Designing a minibinder against a DKNYY family protein from Bacteroidales

The target sequence, possibly one domain of the protein: MEAIKKLNCHSAAESEKNNCHFWTDGKFVYYERNNVPLKNAHPEQMRCWKNFAYDDKRVFLQNMLMRGVSPAGFMILNDAFVKTDSHVITESGRVRINSDSIIQTLDDGAWYGDFDLFPRGYIRIDNSIWYHAHYKGLIKLTSVNINHFISLQDGVLGIDDKRVYAFGKIVAGASAKDFRKIVDSIYCGYYISNGKLFHERTMIREASIDMIHIPDVVLKARKGIRHLVCDNRYYSGEIEVSYEVFEKWLDDYK

The starting binder, 65 residues long: MRVPLYNKKARRNFERAAEFLKEYYAAQGIDLSHKDPEQMLSNLPLLFRHLPPEKQEEFKRILYG

A model of the two together, with the target as the first chain:
Amino acid sequence: MEAIKKLNCHSAAESEKNNCHFWTDGKFVYYERNNVPLKNAHPEQMRCWKNFAYDDKRVFLQNMLMRGVSPAGFMILNDAFVKTDSHVITESGRVRINSDSIIQTLDDGAWYGDFDLFPRGYIRIDNSIWYHAHYKGLIKLTSVNINHFISLQDGVLGIDDKRVYAFGKIVAGASAKDFRKIVDSIYCGYYISNGKLFHERTMIREASIDMIHIPDVVLKARKGIRHLVCDNRYYSGEIEVSYEVFEKWLDDYK
Amino acid sequence: MRVPLYNKKARRNFERAAEFLKEYYAAQGIDLSHKDPEQMLSNLPLLFRHLPPEKQEEFKRILYG
């Protein structure tokens, strides 16, 4: 995980290739190719990390001022979560905190999918568990047994003593008591629970482990395990496809 | 590939781009109709990668327009 840096980038093109996606002409601060400058940003005092920037007064996400968020205490927690003295924040959400709030990351905040890493993960904030969903934002988990909850470190799945969660939501039809990942790997979002095969949040079909085969080329690739055969049916992710499509799409692993 | 989600326009663009994918794949016999935007985003690398080049360009025009 790369550190917070003083703003030291002087063109949009440079910022797109940098871990800090901001740049300055000395007078204004910009986010990549967005031609609207950061409102009232102080370039001399600007620090940044990926899509976040802050100066002595303000916090910005991309080119937008995060109104009401204090820059004091700005700290990277992991790939998905940042805190300041006033909030825990992500690229798509925020939760107000105070100085005595208990904050505990439950994973590294990253999703290990095919080719792109998206910030995604679980965090405890006081007596609640939250998930950063890249589209939906921060989702507070419902009905979770906080003391038994763990992240499965894959950026999607979590589990307590009763329930399986995916993307911060209860997986209907799944149970923690008979949960088993098809492959014990952060790359794998396939599991069996209650006699059913799931991928992430989607129930695929009735299944048992002996019906399931993952091609060796997929297992060996060290990237998202998204191809599976179950009872002579072919799946890419949770999507049933023809054998011809399955074989063609296996080229992604070669 | 970067998916802009930072404002309402960007989110609407993604929602339209996701519907474009659902329509393309439905014509191929692959049913994505029940997937919400988070699930479409999770599957995006796979779904985009297997579009023909002209459809990849059309997807980008929708997403980044």
């Amino acid at each position: 995980m790369e550190a917070i840096k003083k703003l030291n980038c002087h063109s949009a093109a440079e910022s797109e290739k940098n871990n800090c996606h901001f740049w300055t002409d000395g007078k204004f601060v910009y986010y990549e190719r967005n031609n609207v400058p950061l409102k009232n940003a102080h370039p001399e005092q600007m620090r940044c990390w990926k899509n976040f920037a802050y100066d002595d007064k303000r916090v910005f996400l991309q080119n937008m001022l995060m109104r009401g968020v204090s820059p004091a205490g700005f700290m990277i927690l992991n790939d998905a979560f940042v805190k300041t003295d006033s909030h825990v924040i992500t690229e798509s959400g925020r939760v107000r905190i105070n100085s005595d709030s208990i904050i505990q990351t439950l994973d590294d905040g990253a999703w290990y999918g095919d080719f792109d890493l998206f910030p995604r993960g679980y965090i405890r904030i006081d007596n609640s568990i939250w998930y950063h969903a890249h589209y939906k934002g921060l989702i507070k988990l419902t009905s979770v047994n906080i003391n038994h909850f763990i992240s499965l470190q894959d950026g999607v799945l979590g589990i307590d003593d009763k329930r399986v969660y995916a993307f911060g939501k209860i997986v209907a039809g799944a149970s923690a008591k008979d949960f088993r990942k098809i492959v014990d790997s952060i790359y794998c979002g396939y599991y069996i629970s209650n006699g059913k095969l799931f991928h992430e949040r989607t129930m695929i079909r009735e299944a048992s482990i002996d019906m399931i085969h993952i091609p060796d080329v997929v297992l060996k690739a060290r990237k998202g395990i998204r191809h599976l055969v179950c009872d002579n049916r072919y799946y890419s992710g949770e999507i049933e496809v023809s054998y011809e499509v399955f074989e063609k799409w296996l080229d992604d692993y070669k | 590939m970067r998916v802009p989600l930072y404002n309402k326009k960007a989110r609407r663009n993604f929602e339209r781009a996701a519907e474009f994918l659902k329509e393309y794949y439905a014509a191929q016999g692959i049913d994505l109709s029940h997937k919400d935007p988070e699930q479409m985003l999770s599957n995006l690398p796979l779904l985009f990668r297997h579009l023909p080049p002209e459809k990849q360009e059309e997807f980008k025009r929708i997403l980044y327009g």

The binder's opening loop and first helix lie around the target's His134 and Tyr135. Its second helix and the preceding loop reach from there, past target Arg120 and Phe167, toward Ile239, Trp249 and Asp252. None of these binders has been made or tested, and all structures and binding outcomes are computed. Each mutant is compared with the reference, the best design so far.

Binder Ser42, in the second helix, rests against target Phe167. How does Ser42Glu compare with the reference? Its predicted affinity is a close match. The glutamate keeps that contact and forms a salt bridge with target Arg201, but binder Glu38 loses its bridge to target Arg120 amid other shifts. Gains and losses may cancel, and the reference stays.

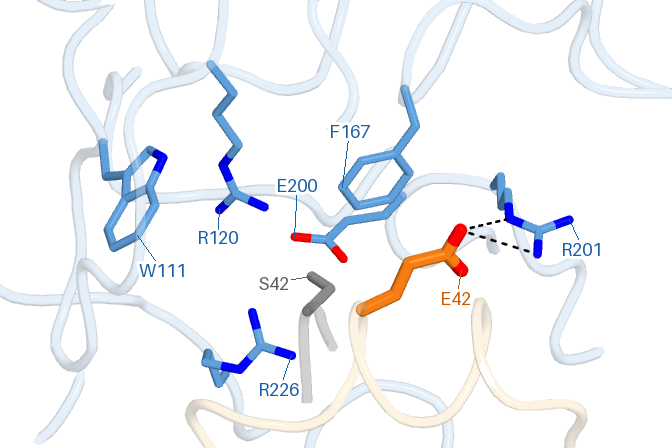
Ser42Glu, with the old side chain gray, the new one orange, and target residues including Arg120, Phe167 and Arg201 blue. Each close-up shows one of several predicted models, with close polar atoms joined by dashes; the text counts only contacts that most of the models share.

Binder Tyr6, in the opening loop, touches target Gln62. True or false: Tyr6Arg binds less tightly? True, by prediction. The arginine reaches both Gln62 and Glu91 of the target, so the contacts do not explain the decline.

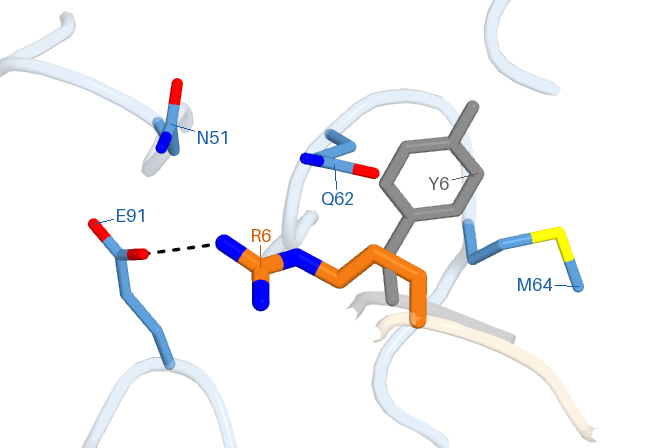
Tyr6Arg beside target Gln62 and Glu91.

Binder Glu38, in the second helix, pairs with target Arg120, touches Ala133, Tyr135 and Phe167, and hydrogen-bonds to the backbone of His134, Tyr135 and Lys136. Is binding diminished in Glu38Ser? Yes, predicted binding is greatly diminished. Serine only grazes target Tyr135 and Lys136, and binder Arg11 loses its hydrogen bond to Tyr135. A short, neutral side chain probably cannot replace a carboxylate that serves both an arginine and a stretch of backbone.

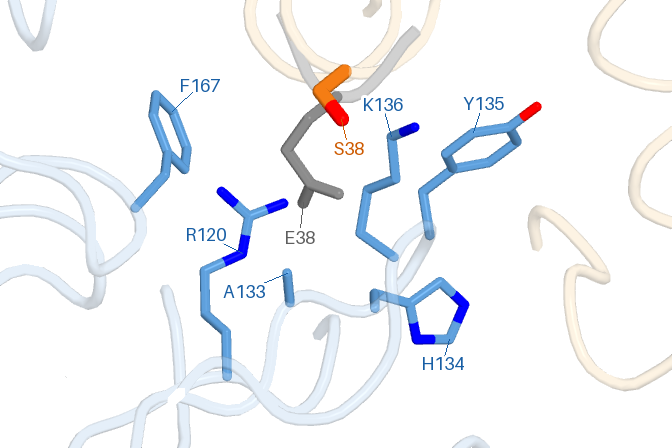
Glu38Ser with target Arg120, His134, Tyr135 and Lys136.

Binder Phe14, in the first helix, and Pro37, in the second, both lean on target Tyr135. Plainly, does Phe14Tyr/Pro37Leu help or harm? It harms predicted binding badly. The mutant cannot be placed reliably on the target, so its contacts are unknown, and this pair alone cannot show which change is responsible.

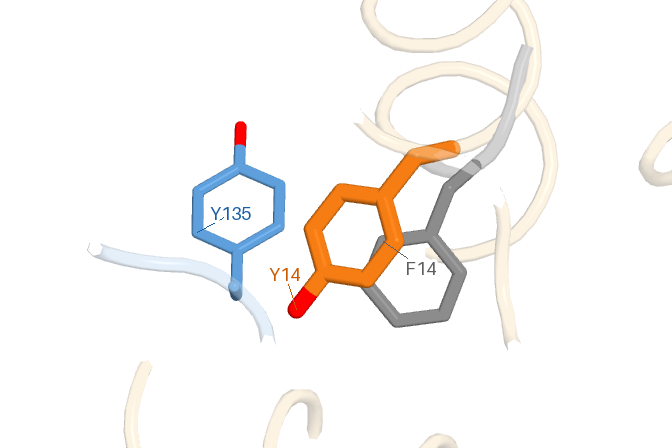
Phe14Tyr near target Tyr135, with the mutant laid onto the reference's pose.

Binder Asn43, in the second helix, only brushes target Arg226. Gain, loss or no change from Asn43Phe? A predicted gain, and this mutant becomes the reference. The ring lies against target Arg226, Ser236, Gly237 and Ile239, probably covering surface that asparagine leaves unused in this setting.

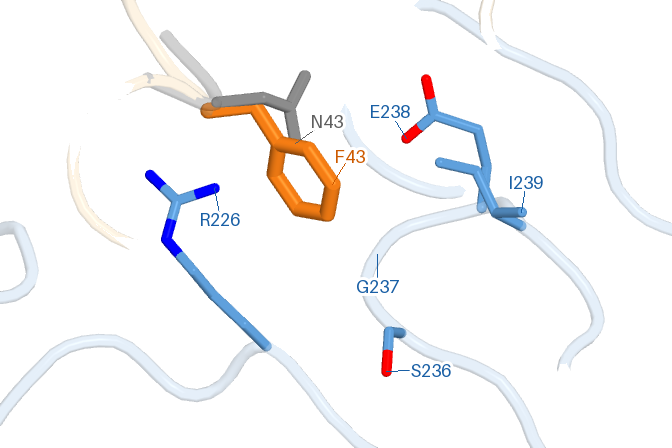
Asn43Phe with target Arg226, Ser236, Gly237 and Ile239.

Binder Ser42 now touches target Phe167 and hydrogen-bonds to Arg120 and, through its backbone, Arg226. Further along the helix, binder Arg49 forms a salt bridge with target Asp252. Should I expect Ser42Lys/Arg49Tyr to boost binding? No, expect a steep decline. The lysine pairs with target Glu200 and reaches Trp111 and Val156 but loses both hydrogen bonds, while the tyrosine finds no lasting contact. Losing the Asp252 bridge may be costly, though the two changes cannot be separated.

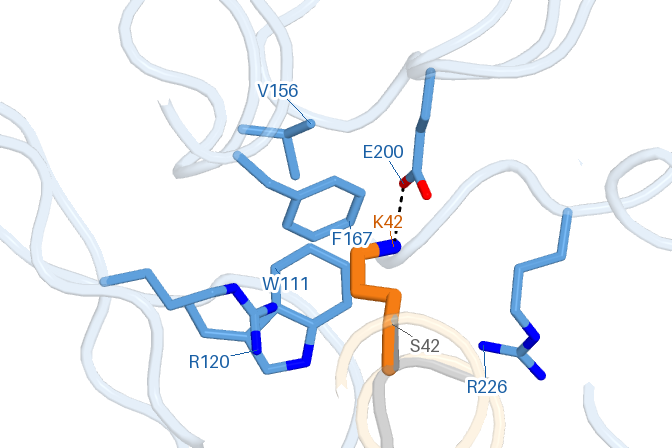
Ser42Lys among target Trp111, Arg120, Val156 and Glu200.

Binder Phe14 sets its ring against target Tyr135. How does Phe14Asn measure up? Its predicted affinity falls short of the reference. Asparagine still touches Tyr135, but binder Arg11 and Glu15 lose contacts with it, including Glu15's hydrogen bond. An aromatic ring here may hold that cluster together.

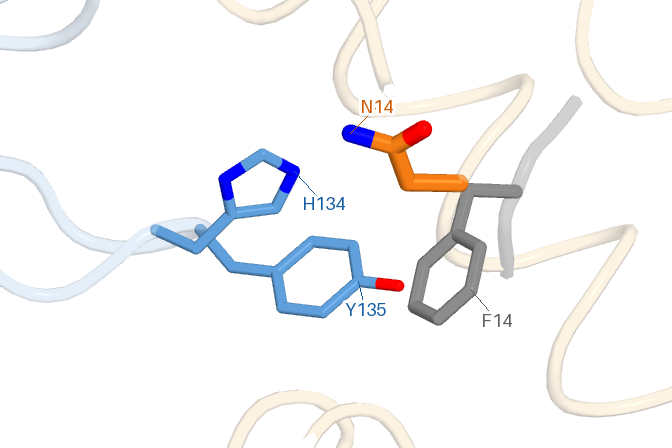
Phe14Asn beside target His134 and Tyr135.

Binder Leu32, in the loop before the second helix, meets target Ile239. True or false: Leu32Phe loosens binding? True, modelled binding is weaker. The ring still meets Ile239, but binder Asp36 loses its salt bridge to target Arg201, and binder Leu41 leaves target Tyr135. The added bulk may displace the loop and the helix after it.

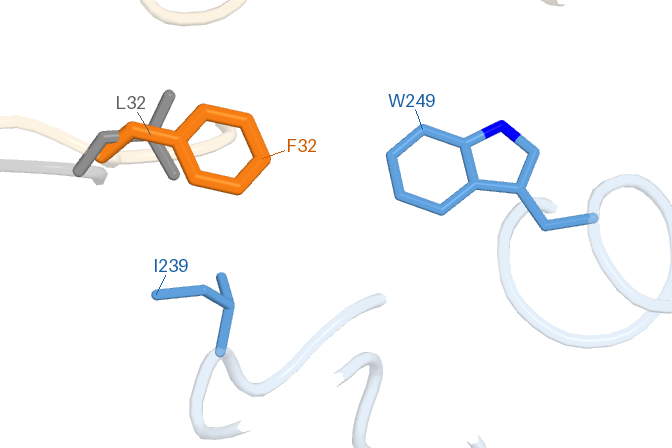
Leu32Phe with target Ile239 and Trp249.

Binder Leu5, in the opening loop, sits against target His134 and Tyr135. Does Leu5Trp diminish binding? Yes, as computed. Tryptophan keeps only the His134 contact, which suggests that the smaller leucine fits better against the two rings.

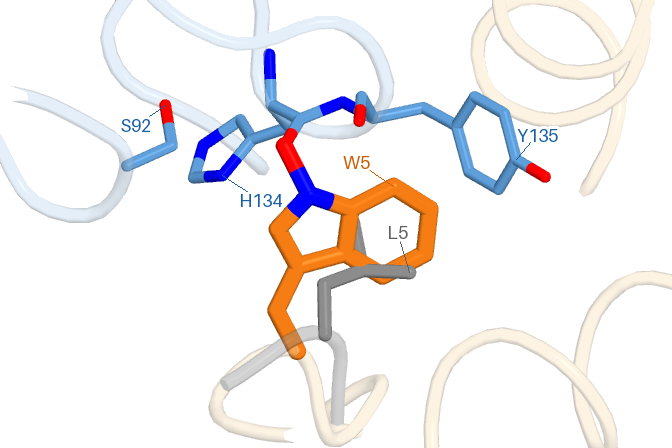
Leu5Trp near target Ser92, His134 and Tyr135.

With Phe43 in the binder, its Ser42 contacts target Arg120, Phe167 and Arg226. Does Ser42Glu help or harm in this setting? Neither, really, by prediction, and serine stays. Glutamate keeps the backbone hydrogen bond to Arg226 and adds a salt bridge to it. That gain may be offset by the like charge of nearby target Glu200 and by binder Glu38 again losing its bridge to Arg120.

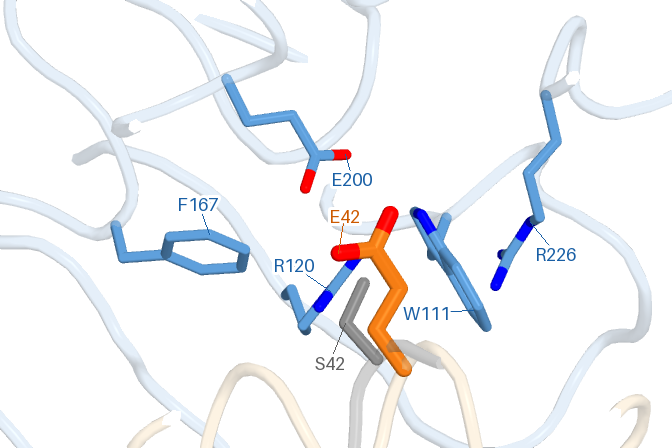
Ser42Glu with target Arg120, Glu200 and Arg226.

Binder Lys35, in the loop before the second helix, pairs with target Glu238 and touches Ile239, while binder Pro45, within that helix, meets target Phe115. Gain, loss or no change from Lys35Leu/Pro45Gly? A computed gain, and both changes join Phe43 in the reference. Leucine lies against Glu238 and Ile239, glycine scarcely reaches target Asp114, and binder Glu38 adds a backbone hydrogen bond to target Arg120. Nonpolar contact at 35 or removal of a rigid proline may let the helix settle better, but neither change is tried alone.

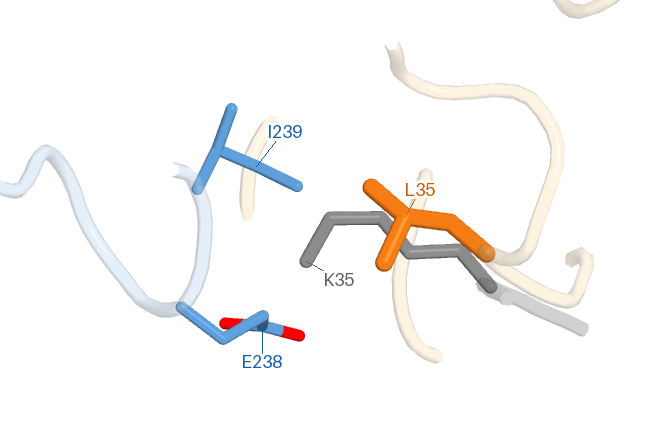
Lys35Leu beside target Glu238 and Ile239.

Binder Tyr6 still rests on target Gln62. Should I expect a boost from Tyr6Gly? No, expect about the same binding, so tyrosine stays. Glycine makes almost no contact with Gln62. The ring therefore seems dispensable, and the earlier decline probably reflects something arginine brings, perhaps its charge.

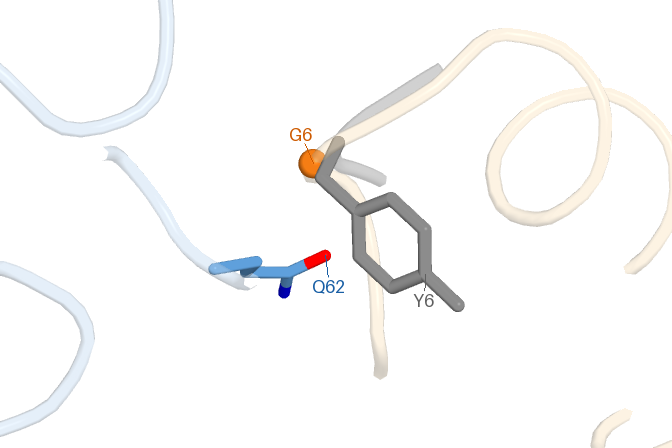
Tyr6Gly next to target Gln62.

Binder Ser42 now touches target Trp111 while hydrogen-bonding to Arg120 and Arg226. How does Ser42Trp compare with the reference? It falls short in predicted affinity. Tryptophan reaches target His199 and hydrogen-bonds to Glu200, but both earlier bonds vanish, and binder Phe43 leaves target Arg226 and Trp249. The large ring probably nudges the helix out of place.

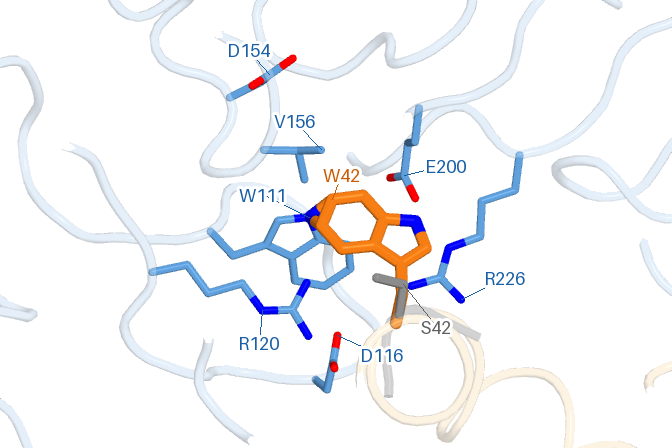
Ser42Trp among target Trp111, Arg120, Glu200 and Arg226.

Binder Arg2, in the opening loop, hydrogen-bonds to target Tyr31 and forms a salt bridge with target Glu32. True or false: Arg2Tyr binds less tightly? False; predicted binding is roughly equal, and arginine stays. Tyrosine trades both contacts for a hydrogen bond to target Gln62, suggesting that this salt bridge is not essential.

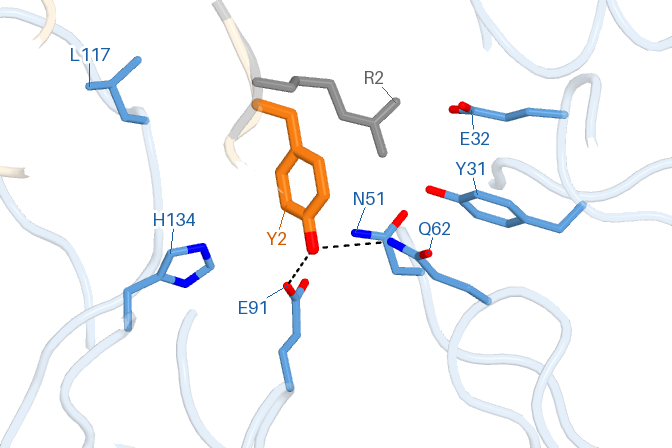
Arg2Tyr with target Tyr31, Glu32 and Gln62.

Binder Phe43 lies against target Arg226, Ser236, Ile239 and Trp249. Is binding diminished by the reversal Phe43Asn? No, it is predicted to be enhanced, and this mutant becomes the reference. Asparagine now hydrogen-bonds to target Arg226 and Glu238 and touches Ile239, while binder His34 bonds to the Glu238 backbone. Lys35Leu/Pro45Gly has apparently brought polar partners within reach, so the better residue at 43 depends on its neighbors.

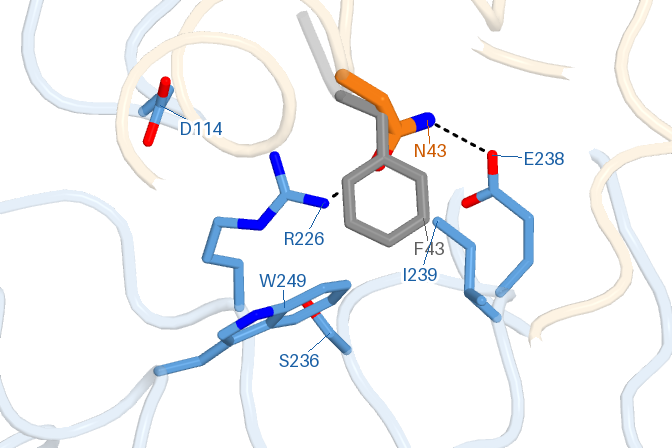
Phe43Asn with target Arg226, Glu238 and Ile239.

Binder Leu32 remains against target Ile239. Plainly, does Leu32Trp help or harm? It harms modelled binding. Tryptophan adds a contact with target Trp249, but binder His34 loses its bond to target Glu238, and binder Leu35 leaves Ile239. As with phenylalanine, a larger residue seems to disturb the loop.

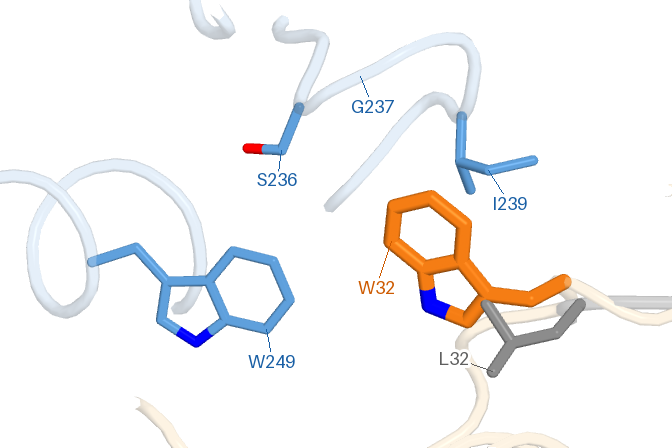
Leu32Trp near target Ile239 and Trp249.

Binder Phe14 still leans on target Tyr135. Gain, loss or no change from Phe14Tyr alone? Essentially no predicted change, and phenylalanine stays. Tyrosine keeps the same contact, consistent with a preference for a ring. This points to Pro37Leu as the likelier problem in the earlier pair, although the reference has changed since.

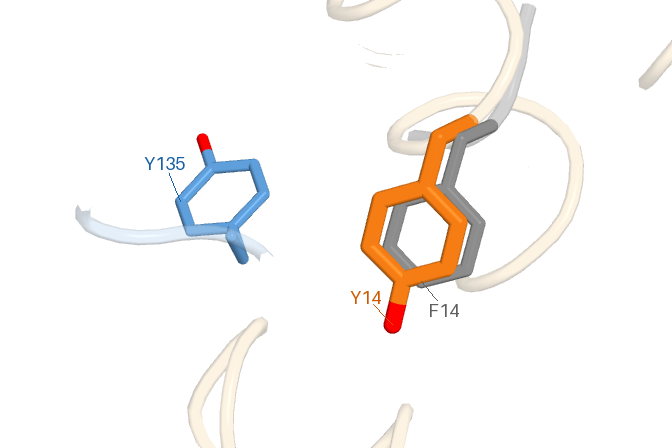
Phe14Tyr beside target Tyr135.

The best design differs from the start only by Lys35Leu/Pro45Gly. It is predicted to bind far better, and its interface is modelled with confidence.

Its sequence: MRVPLYNKKARRNFERAAEFLKEYYAAQGIDLSHLDPEQMLSNLGLLFRHLPPEKQEEFKRILYG

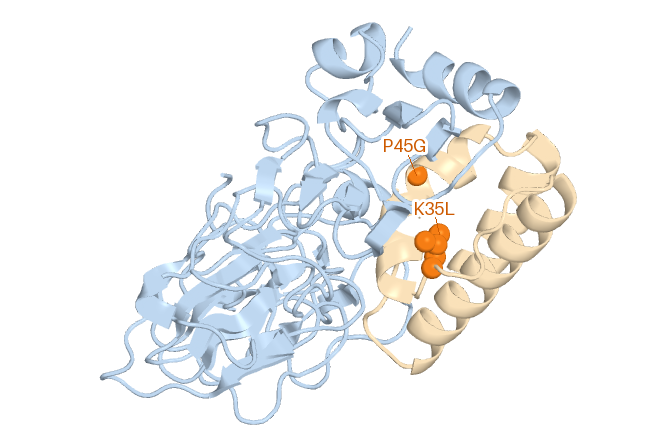
The final complex, with the target pale blue, the binder pale orange, and the changes Lys35Leu/Pro45Gly as orange spheres.

What does this target want from a binder? The predictions favor a glutamate at binder position 38, reaching target Arg120 and the backbone from His134 to Lys136. Around target Tyr135 they favor a binder with leucine at 5, phenylalanine or tyrosine at 14, and probably proline at 37. Near target Ile239 they favor leucine at 32, and leucine at 35 together with glycine at 45. With that pair, a hydrogen-bonding asparagine is preferred at 43; without it, phenylalanine is. Serine suffices at 42, where glutamate is tolerated, and binder Arg49 may be worth keeping opposite target Asp252.

Binder positions 2 and 6 appear more forgiving, apart from arginine at 6. The predictions disfavor serine at 38, asparagine at 14, aromatic bulk at 32, tryptophan at 5 or 42, and the pairs Phe14Tyr/Pro37Leu and Ser42Lys/Arg49Tyr.